The starting design is an antibody Fv that sits mainly against helices of its target, a DUF3764 domain-containing protein from an unclassified Synechococcus. No binding was measured: every structure and outcome here is a computed prediction.

Target: MLTHIVTFDLAVPYSQWLEGFDAHAAKRTEFGITTVFRGKAADADDKVCVILQAEPGVLERFMEASAEAMKDAGHKPETTQVKVYTA

Starting design: VH: QVQLLESGAVLARPGTSVKISCKASGFTITDFGMHWVKQRPGQGLEWIGGNDLIIGKTMYDPKFQGRVTITADTSTSTVFMELSSLRSEDTAVYYCARGFLHLLRYWGQGTLVTVSS VL: DIQMTQSPSSLSASVGDRVTITCKASQDIDDRLSWYQQKPEKAPKSLIYYATRLVDGVPSRFSGSGSGTDYTLTISSLQPEDFATYYCLQLNKLSGTFGGGTKVEIK

A model of the two together, with the target as the first chain:
Amino acid sequence: MLTHIVTFDLAVPYSQWLEGFDAHAAKRTEFGITTVFRGKAADADDKVCVILQAEPGVLERFMEASAEAMKDAGHKPETTQVKVYTA
Amino acid sequence: QVQLLESGAVLARPGTSVKISCKASGFTITDFGMHWVKQRPGQGLEWIGGNDLIIGKTMYDPKFQGRVTITADTSTSTVFMELSSLRSEDTAVYYCARGFLHLLRYWGQGTLVTVSS
Amino acid sequence: DIQMTQSPSSLSASVGDRVTITCKASQDIDDRLSWYQQKPEKAPKSLIYYATRLVDGVPSRFSGSGSGTDYTLTISSLQPEDFATYYCLQLNKLSGTFGGGTKVEIK
């Protein structure tokens, strides 16, 4: 089980991104991804942090399978940073 | 590459049914809404309905209520629209489109349905 | 039911003209409005979403503005390939409604 801290910038308001993100909660559960946190930077409406827990390789498969949905949700893919932790 | 490929043109008689397919490639259809749009010759676009495959809910315009059914087969990445009790005013091009929230980003090439006696 | 009133229904313009098309919704649609271009015998092409955001690959001469009930598509300098019919769409979880369309013709 790995903990992923994922940050990225948005091309849309946070509220629009959040609607798309929350709509896919069942899909994340199907992949075995647990959402620990989702939110925006305290001082910016276009900077997102999500904290996700999944087994090795799972988040990568999910992001590949969901690439089109992430683009439509307003995710700027070139801004994505992932830091991975284990307990 | 995203593609939506619709089934071929249909010639139908009044009172019958037609079922049109829309095969998707380049994306996972359960991440999106899949919508159908009607356009009569020389006329504007008219939303028929959509299947929000994210939550498994289908909505229809009241003008088509009771005559249209939108379904999907996720194993073949194909969405269907069946229109029954065909009338002459159902002669139109029918487009499928991939939706995310309020945007129909990608469109099929259109399927001409001609209803004539 | 949300009604979308698009105006004008048609217009004549010259290359280089600034063209403005409006859509009015019967109620606040919270910027959930998109714009489409359609050329004869072709599928519609998406231009603008979330009222103001340009779809990737769409020329920057296209822009969207407005909020609440009143929305506008602007073409800052009309090009020969821009002669087409334009539609707005409001779409939410309950229903979708296209505007009646605006045919942009060469003057």
């Amino acid at each position: 089980m790995l903990t992923h801290i994922v940050t990225f910038d948005l091309a849309v308001p946070y509220s629009q991104w959040l609607e798309g993100f929350d709509a896919h909660a069942a899909k994340r559960t199907e992949f075995g991804i647990t959402t620990v946190f989702r939110g925006k930077a305290a001082d910016a409406d276009d900077k997102v942090c999500v904290i996700l827990q999944a087994e090795p390789g799972v988040l990568e498969r999910f992001m590949e399978a969901s690439a089109e949905a992430m683009k439509d949700a307003g995710h700027k893919p070139e801004t994505t940073q992932v830091k991975v932790y284990t307990a | 590459q995203v593609q939506l490929l619709e089934s071929g043109a249909v010639l139908a008689r009044p009172g019958t049914s037609v079922k049109i397919s829309c095969k998707a490639s380049g994306f996972t259809i359960t991440d999106f809404g899949m919508h159908w749009v009607k356009q009569r010759p020389g006329q504007g676009l008219e939303w028929i309905g959509g299947n929000d495959l994210i939550i498994g809910k289908t909505m229809y315009d009241p003008k088509f209520q009771g005559r249209v059914t939108i379904t999907a087969d996720t194993s073949t990445s194909t969405v269907f629209m069946e229109l029954s009790s065909l009338r002459s005013e159902d002669t139109a091009v029918y487009y499928c489109a991939r939706g995310f929230l309020h945007l129909l980003r990608y469109w099929g090439q259109g399927t001409l349905v001609t209803v004539s006696s | 039911d949300i009604q979308m009133t698009q105006s004008p229904s048609s217009l004549s313009a010259s290359v280089g003209d600034r063209v403005t098309i409006t859509c009015k919704a019967s109620q606040d649609i919270d910027d959930r409005l998109s714009w489409y271009q359609q050329k004869p015998e072709k599928a519609p092409k998406s231009l603008i979403y979330y009222a103001t955001r340009l779809v990737d690959g769409v020329p920057s001469r296209f822009s969207g503005s407005g909020s609440g009930t009143d929305y506008t598509l602007t073409i800052s300098s009309l090009q020969p390939e821009d002669f087409a019919t334009y539609y707005c769409l409001q779409l939410n979880k309950l229903s979708g409604t296209f505007g009646g369309g605006t045919k942009v013709e060469i003057k």

Numbering runs sequentially along each chain. Residues marked HC (heavy chain) or LC (light chain) are the binder's; all others are the target's.

The HC loops cover Gly20, His24, Ala69 and Ala73, with salt bridges to Lys27, Glu68 and Asp72. The LC reaches Glu19 and the loop around Val12. Each candidate is compared with the reference, the best design so far.

Where does the candidate with tyrosine in place of HC Leu101 land relative to the reference?

Result: Far below it, as predicted. The CDR-H3 leucine rests against Glu19, whereas the candidate finds no reliable pose. A large aromatic ring may not fit here.

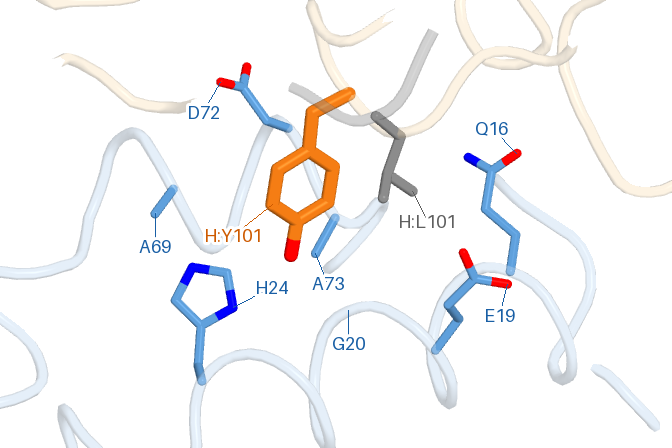
Tyrosine at HC 101 near Glu19 and Gly20, with the old side chain gray, the new one orange and target residues blue. Throughout, dashed lines are the polar contacts of just the one model drawn; the text follows the consensus of the predictions, so the two can differ.

Do isoleucine in place of HC Phe32 and lysine in place of LC Tyr50 weaken binding?

Result: Yes, predicted binding is much weaker. The CDR-H1 phenylalanine lies on Glu68, Ala69 and Asp72, and the CDR-L2 tyrosine on Pro13 and Gln16. Without both rings the placement is uncertain, and neither mutation can be blamed alone.

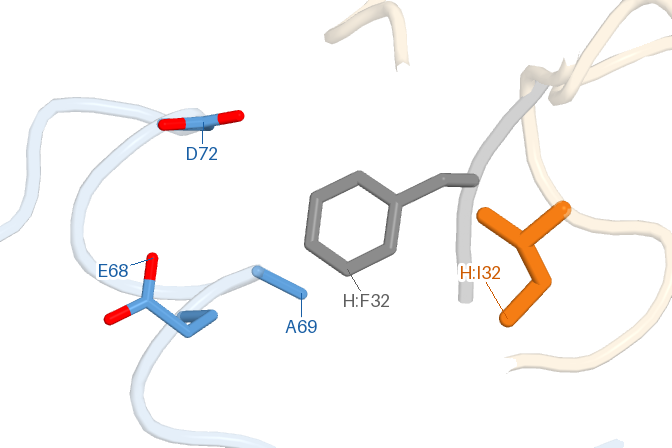
Isoleucine at HC 32, overlaid on the reference pose, near Glu68, Ala69 and Asp72.

Does leucine in place of HC Ile54 make the association less stable?

Result: No, modelled stability is about the same. This CDR-H2 position extends its contact from His24 to Ala23 and Lys27, but HC Asp31 loses its backbone hydrogen bond to His24. The changes may cancel, and isoleucine stays.

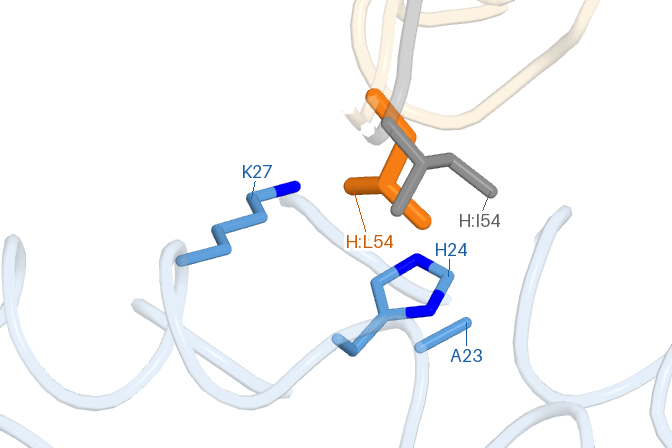
Leucine at HC 54 beside Ala23, His24 and Lys27.

Where does leucine in place of HC Asp31 put the design?

Result: Above the reference in the prediction, so it is carried forward. This CDR-H1 position gives up its salt bridge with Lys27 and its contact with Ala69, keeps the backbone hydrogen bond, and nestles among His24, Lys27, Ala65 and Ser66. Nonpolar packing seems worth more here than the charge pair.

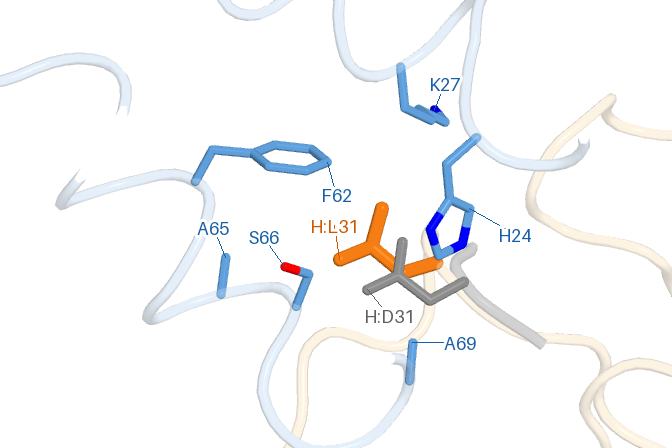
Leucine at HC 31 among His24, Lys27, Ala65 and Ser66.

Does arginine in place of HC Phe100 weaken binding?

Result: Yes, the predicted loss is large, and no dependable pose emerges. The CDR-H3 phenylalanine spans Gly20, His24, Ala69, Asp72 and Ala73. Glycine and alanines offer a shallow, nonpolar surface that probably suits a flat ring better than a flexible, charged chain.

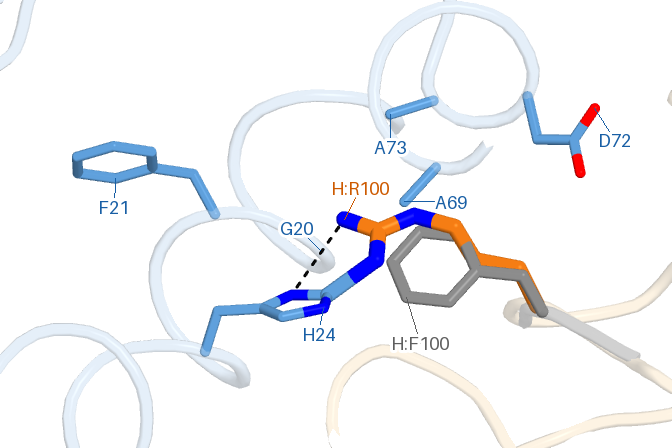
Arginine at HC 100 near Gly20, His24, Ala69, Asp72 and Ala73.

Do tyrosine in place of HC Leu31 and lysine in place of HC Arg105 make the association less stable?

Result: Yes, modelled stability falls. Tyrosine keeps leucine's contacts and adds Ala69, while HC Thr30 gains a hydrogen bond to Lys27. In CDR-H3, lysine preserves the salt bridge with Asp72 but not arginine's packing against it. This pairing cannot show which mutation costs more.

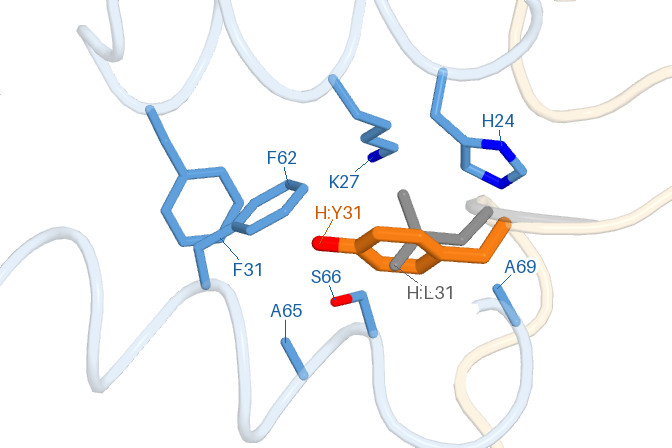
Tyrosine at HC 31 near His24, Lys27, Ala65, Ser66 and Ala69.

Where does tyrosine in place of HC Leu31 land on its own?

Result: Below the reference in the prediction, so the lysine is not needed for a decline. Tyrosine touches the same residues as leucine, HC Thr30 again bonds to Lys27, and HC Val2 leaves Glu68. The contacts explain little; the bulkier ring may simply fit less well.

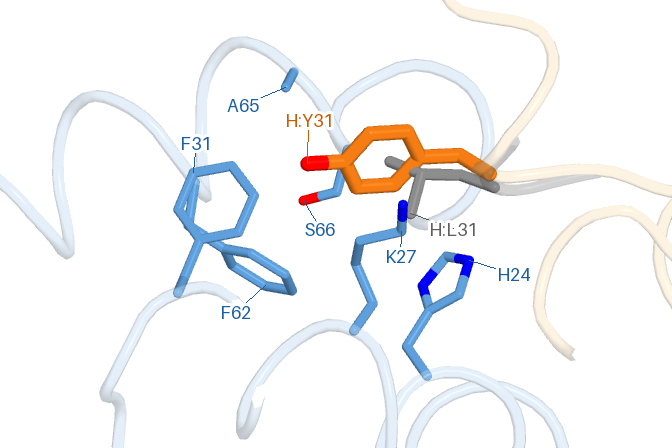
Tyrosine at HC 31 near His24, Lys27, Ala65 and Ser66.

Does tryptophan in place of HC Thr30 weaken binding?

Result: No, predicted binding looks unaffected. The CDR-H1 threonine only grazes Lys27, while tryptophan lies against Lys27, Phe31 and Phe62. However, HC Leu31 loses Ala65, HC Phe100 loses Ala69 and HC Leu101 loses Gly20, perhaps offsetting the gain. Threonine stays.

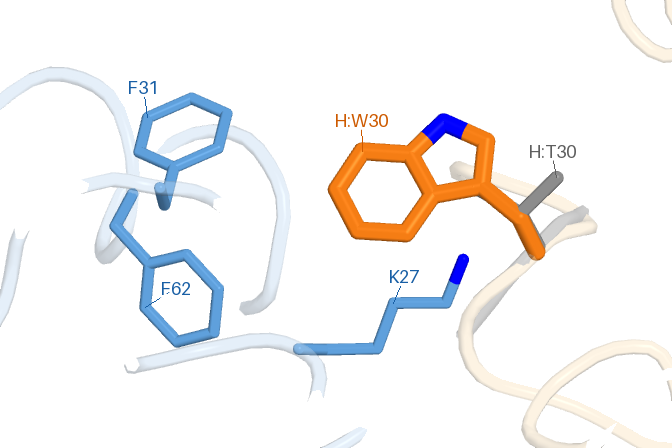
Tryptophan at HC 30 beside Lys27, Phe31 and Phe62.

Do leucine in place of HC Phe32 and histidine in place of HC Tyr106 make the association less stable?

Result: Yes, far less stable as modelled, with no trustworthy pose. The phenylalanine covers Glu68 and Ala69; the CDR-H3 tyrosine just brushes Glu68. Both candidates lacking HC Phe32 fare badly, suggesting that its ring matters, though each carries a second mutation.

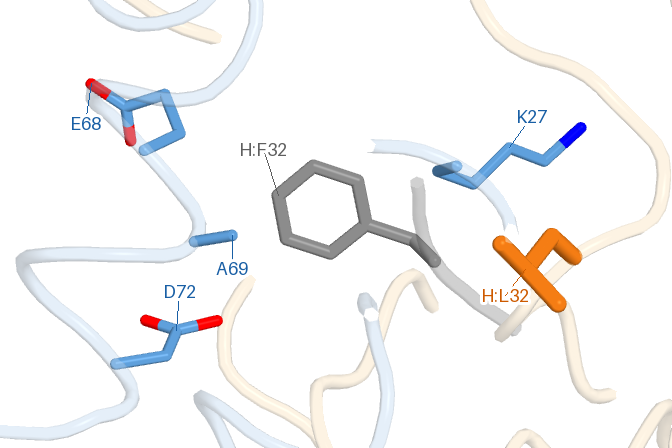
Leucine at HC 32, overlaid on the reference pose, near Glu68, Ala69 and Asp72.

Where does proline in place of HC Leu101 put the design?

Result: Above the reference in the prediction, and it is kept. Leucine touches Glu19 and Gly20, but proline rests on Asp72 and Ala73. HC His102 now hydrogen-bonds to Glu19, LC Asp56 pairs with Lys71, and HC Phe100 trades Asp72 for Ala23, although HC Val2 and HC Phe32 leave Glu68. Compact, rigid proline may settle the loop in a way that bulky tyrosine cannot.

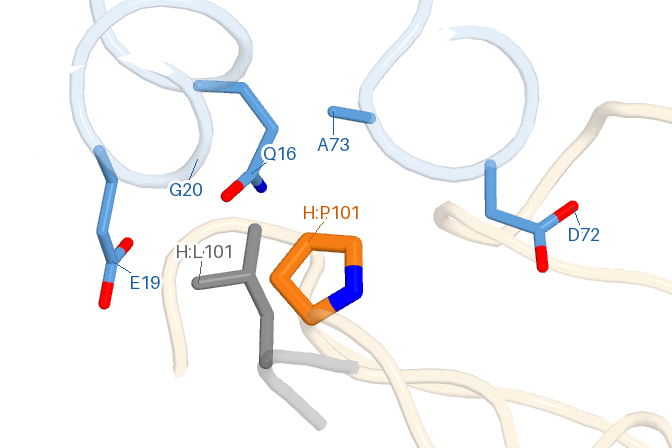
Proline at HC 101 with Glu19, Gly20, Asp72 and Ala73.

Do arginine in place of HC Tyr106 and asparagine in place of LC Arg53 weaken binding?

Result: No, they strengthen predicted binding, and both enter the reference. Where tyrosine has no lasting contact, arginine forms a salt bridge with Glu68. The CDR-L2 asparagine keeps the contact with Ala11 and adds a hydrogen bond to its backbone. These gains apparently outweigh HC Arg98 losing its bridge to Asp72 and HC Arg105 nearing the like-charged Lys71. The credit belongs to the pair.

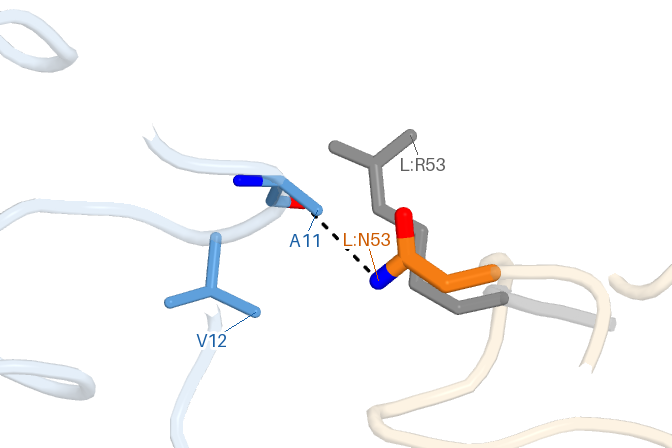
Asparagine at LC 53 beside Ala11 and Val12.

Do serine in place of HC Gly33 and proline in place of HC Thr58 make the association less stable?

Result: No, modelled stability is about the same. Neither position, in CDR-H1 and CDR-H2 respectively, engages the target steadily before or after. Neither mutation is kept.

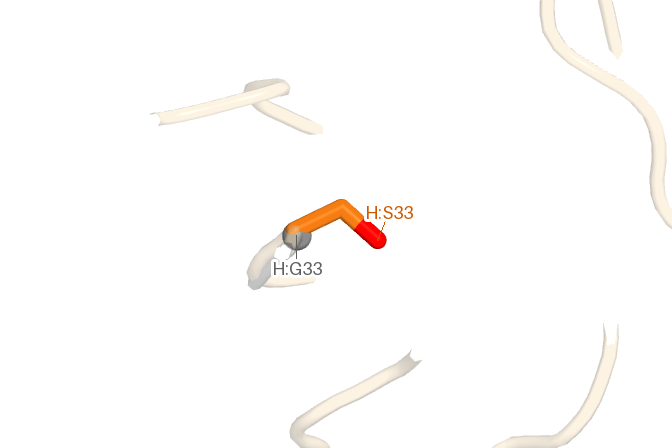
Serine at HC 33, with no target residue close enough to draw.

Where does serine in place of HC Gly33 land by itself?

Result: On par in the prediction. The small added side chain finds no steady partner on the target, and glycine stays.

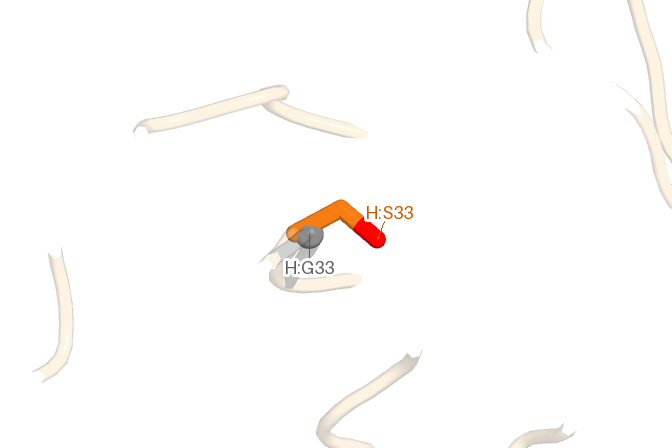
Serine at HC 33, with no target residue within drawing range.

Does glycine in place of HC Arg106 weaken binding?

Result: Yes, predicted binding is weaker. The salt bridge with Glu68 disappears, and HC Pro101 and HC Arg105 stop packing against Asp72. HC Val2 and HC Phe32 return to Glu68 and HC Arg98 to Asp72, without making up the difference. The arginine probably contributes, though glycine may also loosen the loop.

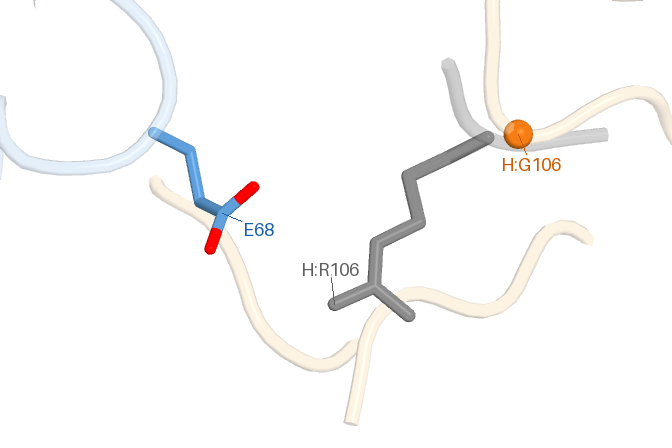
Glycine at HC 106 near Glu68.

Does isoleucine in place of HC Leu103 make the association less stable?

Result: No, modelled stability hardly moves. This CDR-H3 position goes from skimming Asp72 to resting on it. HC Arg105 stops packing there and moves away from Lys71, and LC Asp30 loses a backbone hydrogen bond to Gln16. The exchange looks even, so leucine stays.

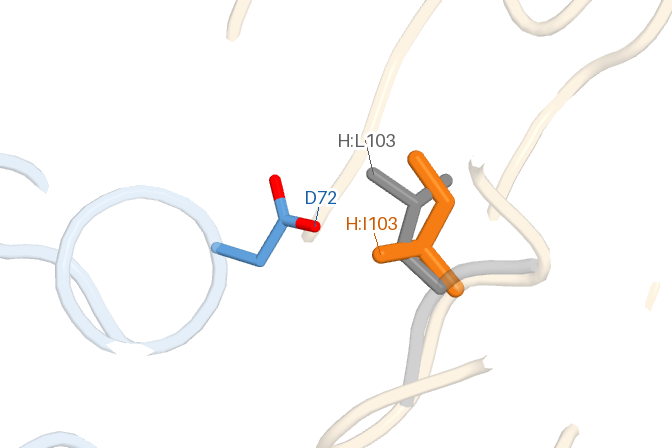
Isoleucine at HC 103 beside Asp72.

Where does glutamine in place of LC Tyr49 put the design?

Result: Below the reference in the prediction. The framework tyrosine lightly touches Ala11, Lys71 and Asp72; glutamine leans on Asp72. Among other shifts, LC Tyr50 trades Val12 for a hydrogen bond to Glu19, HC Pro101 loses Ala73, and LC Asp30 loses its bond to Gln16. The ring may help position its neighbours.

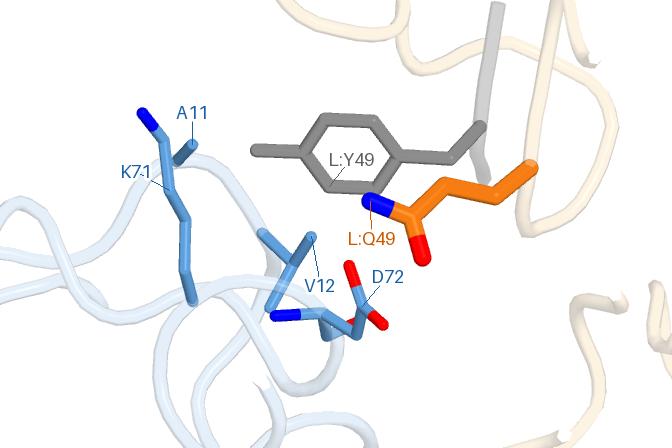
Glutamine at LC 49 near Ala11, Val12, Lys71 and Asp72.

The best design overall carries HC Leu31, HC Pro101, HC Arg106 and LC Asn53. It has a confidently modelled interface and is predicted to bind far better than the start.

Final design: VH: QVQLLESGAVLARPGTSVKISCKASGFTITLFGMHWVKQRPGQGLEWIGGNDLIIGKTMYDPKFQGRVTITADTSTSTVFMELSSLRSEDTAVYYCARGFPHLLRRWGQGTLVTVSS VL: DIQMTQSPSSLSASVGDRVTITCKASQDIDDRLSWYQQKPEKAPKSLIYYATNLVDGVPSRFSGSGSGTDYTLTISSLQPEDFATYYCLQLNKLSGTFGGGTKVEIK

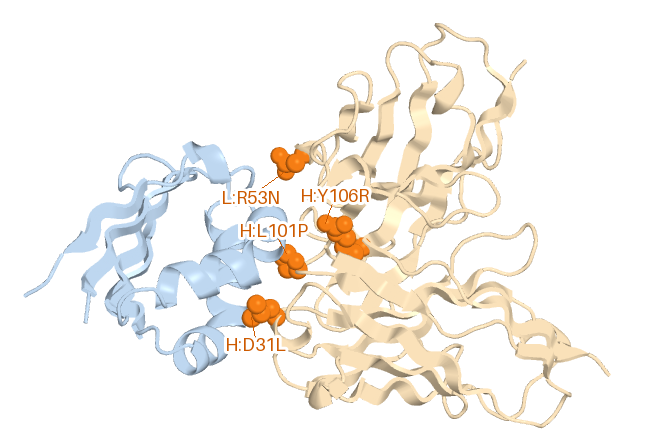
The final complex, with the target pale blue, the binder pale orange and side chains that differ from the start as orange spheres.

For this target, the predictions favor nonpolar packing across the helices: phenylalanine at HC 100 over Gly20, Ala23, His24 and Ala69, leucine at HC 31 between His24 and Ala65, proline at HC 101 against Asp72 and Ala73, and probably phenylalanine at HC 32. Around that core they favor positive partners for acidic residues, with HC Arg98 and HC Arg106 at Glu68, HC Arg105 at Asp72 and LC Arg32 at Glu19. The preferred design also pairs LC Asp56 with Lys71, hydrogen-bonds LC Asn53 to the Ala11 backbone, and retains tyrosines at LC 49 and LC 50.

The predictions argue against arginine at HC 100, tyrosine at HC 31 or HC 101, glycine at HC 106 and glutamine at LC 49. Extra contacts at one position bring no predicted benefit in the candidates where neighbours lose theirs.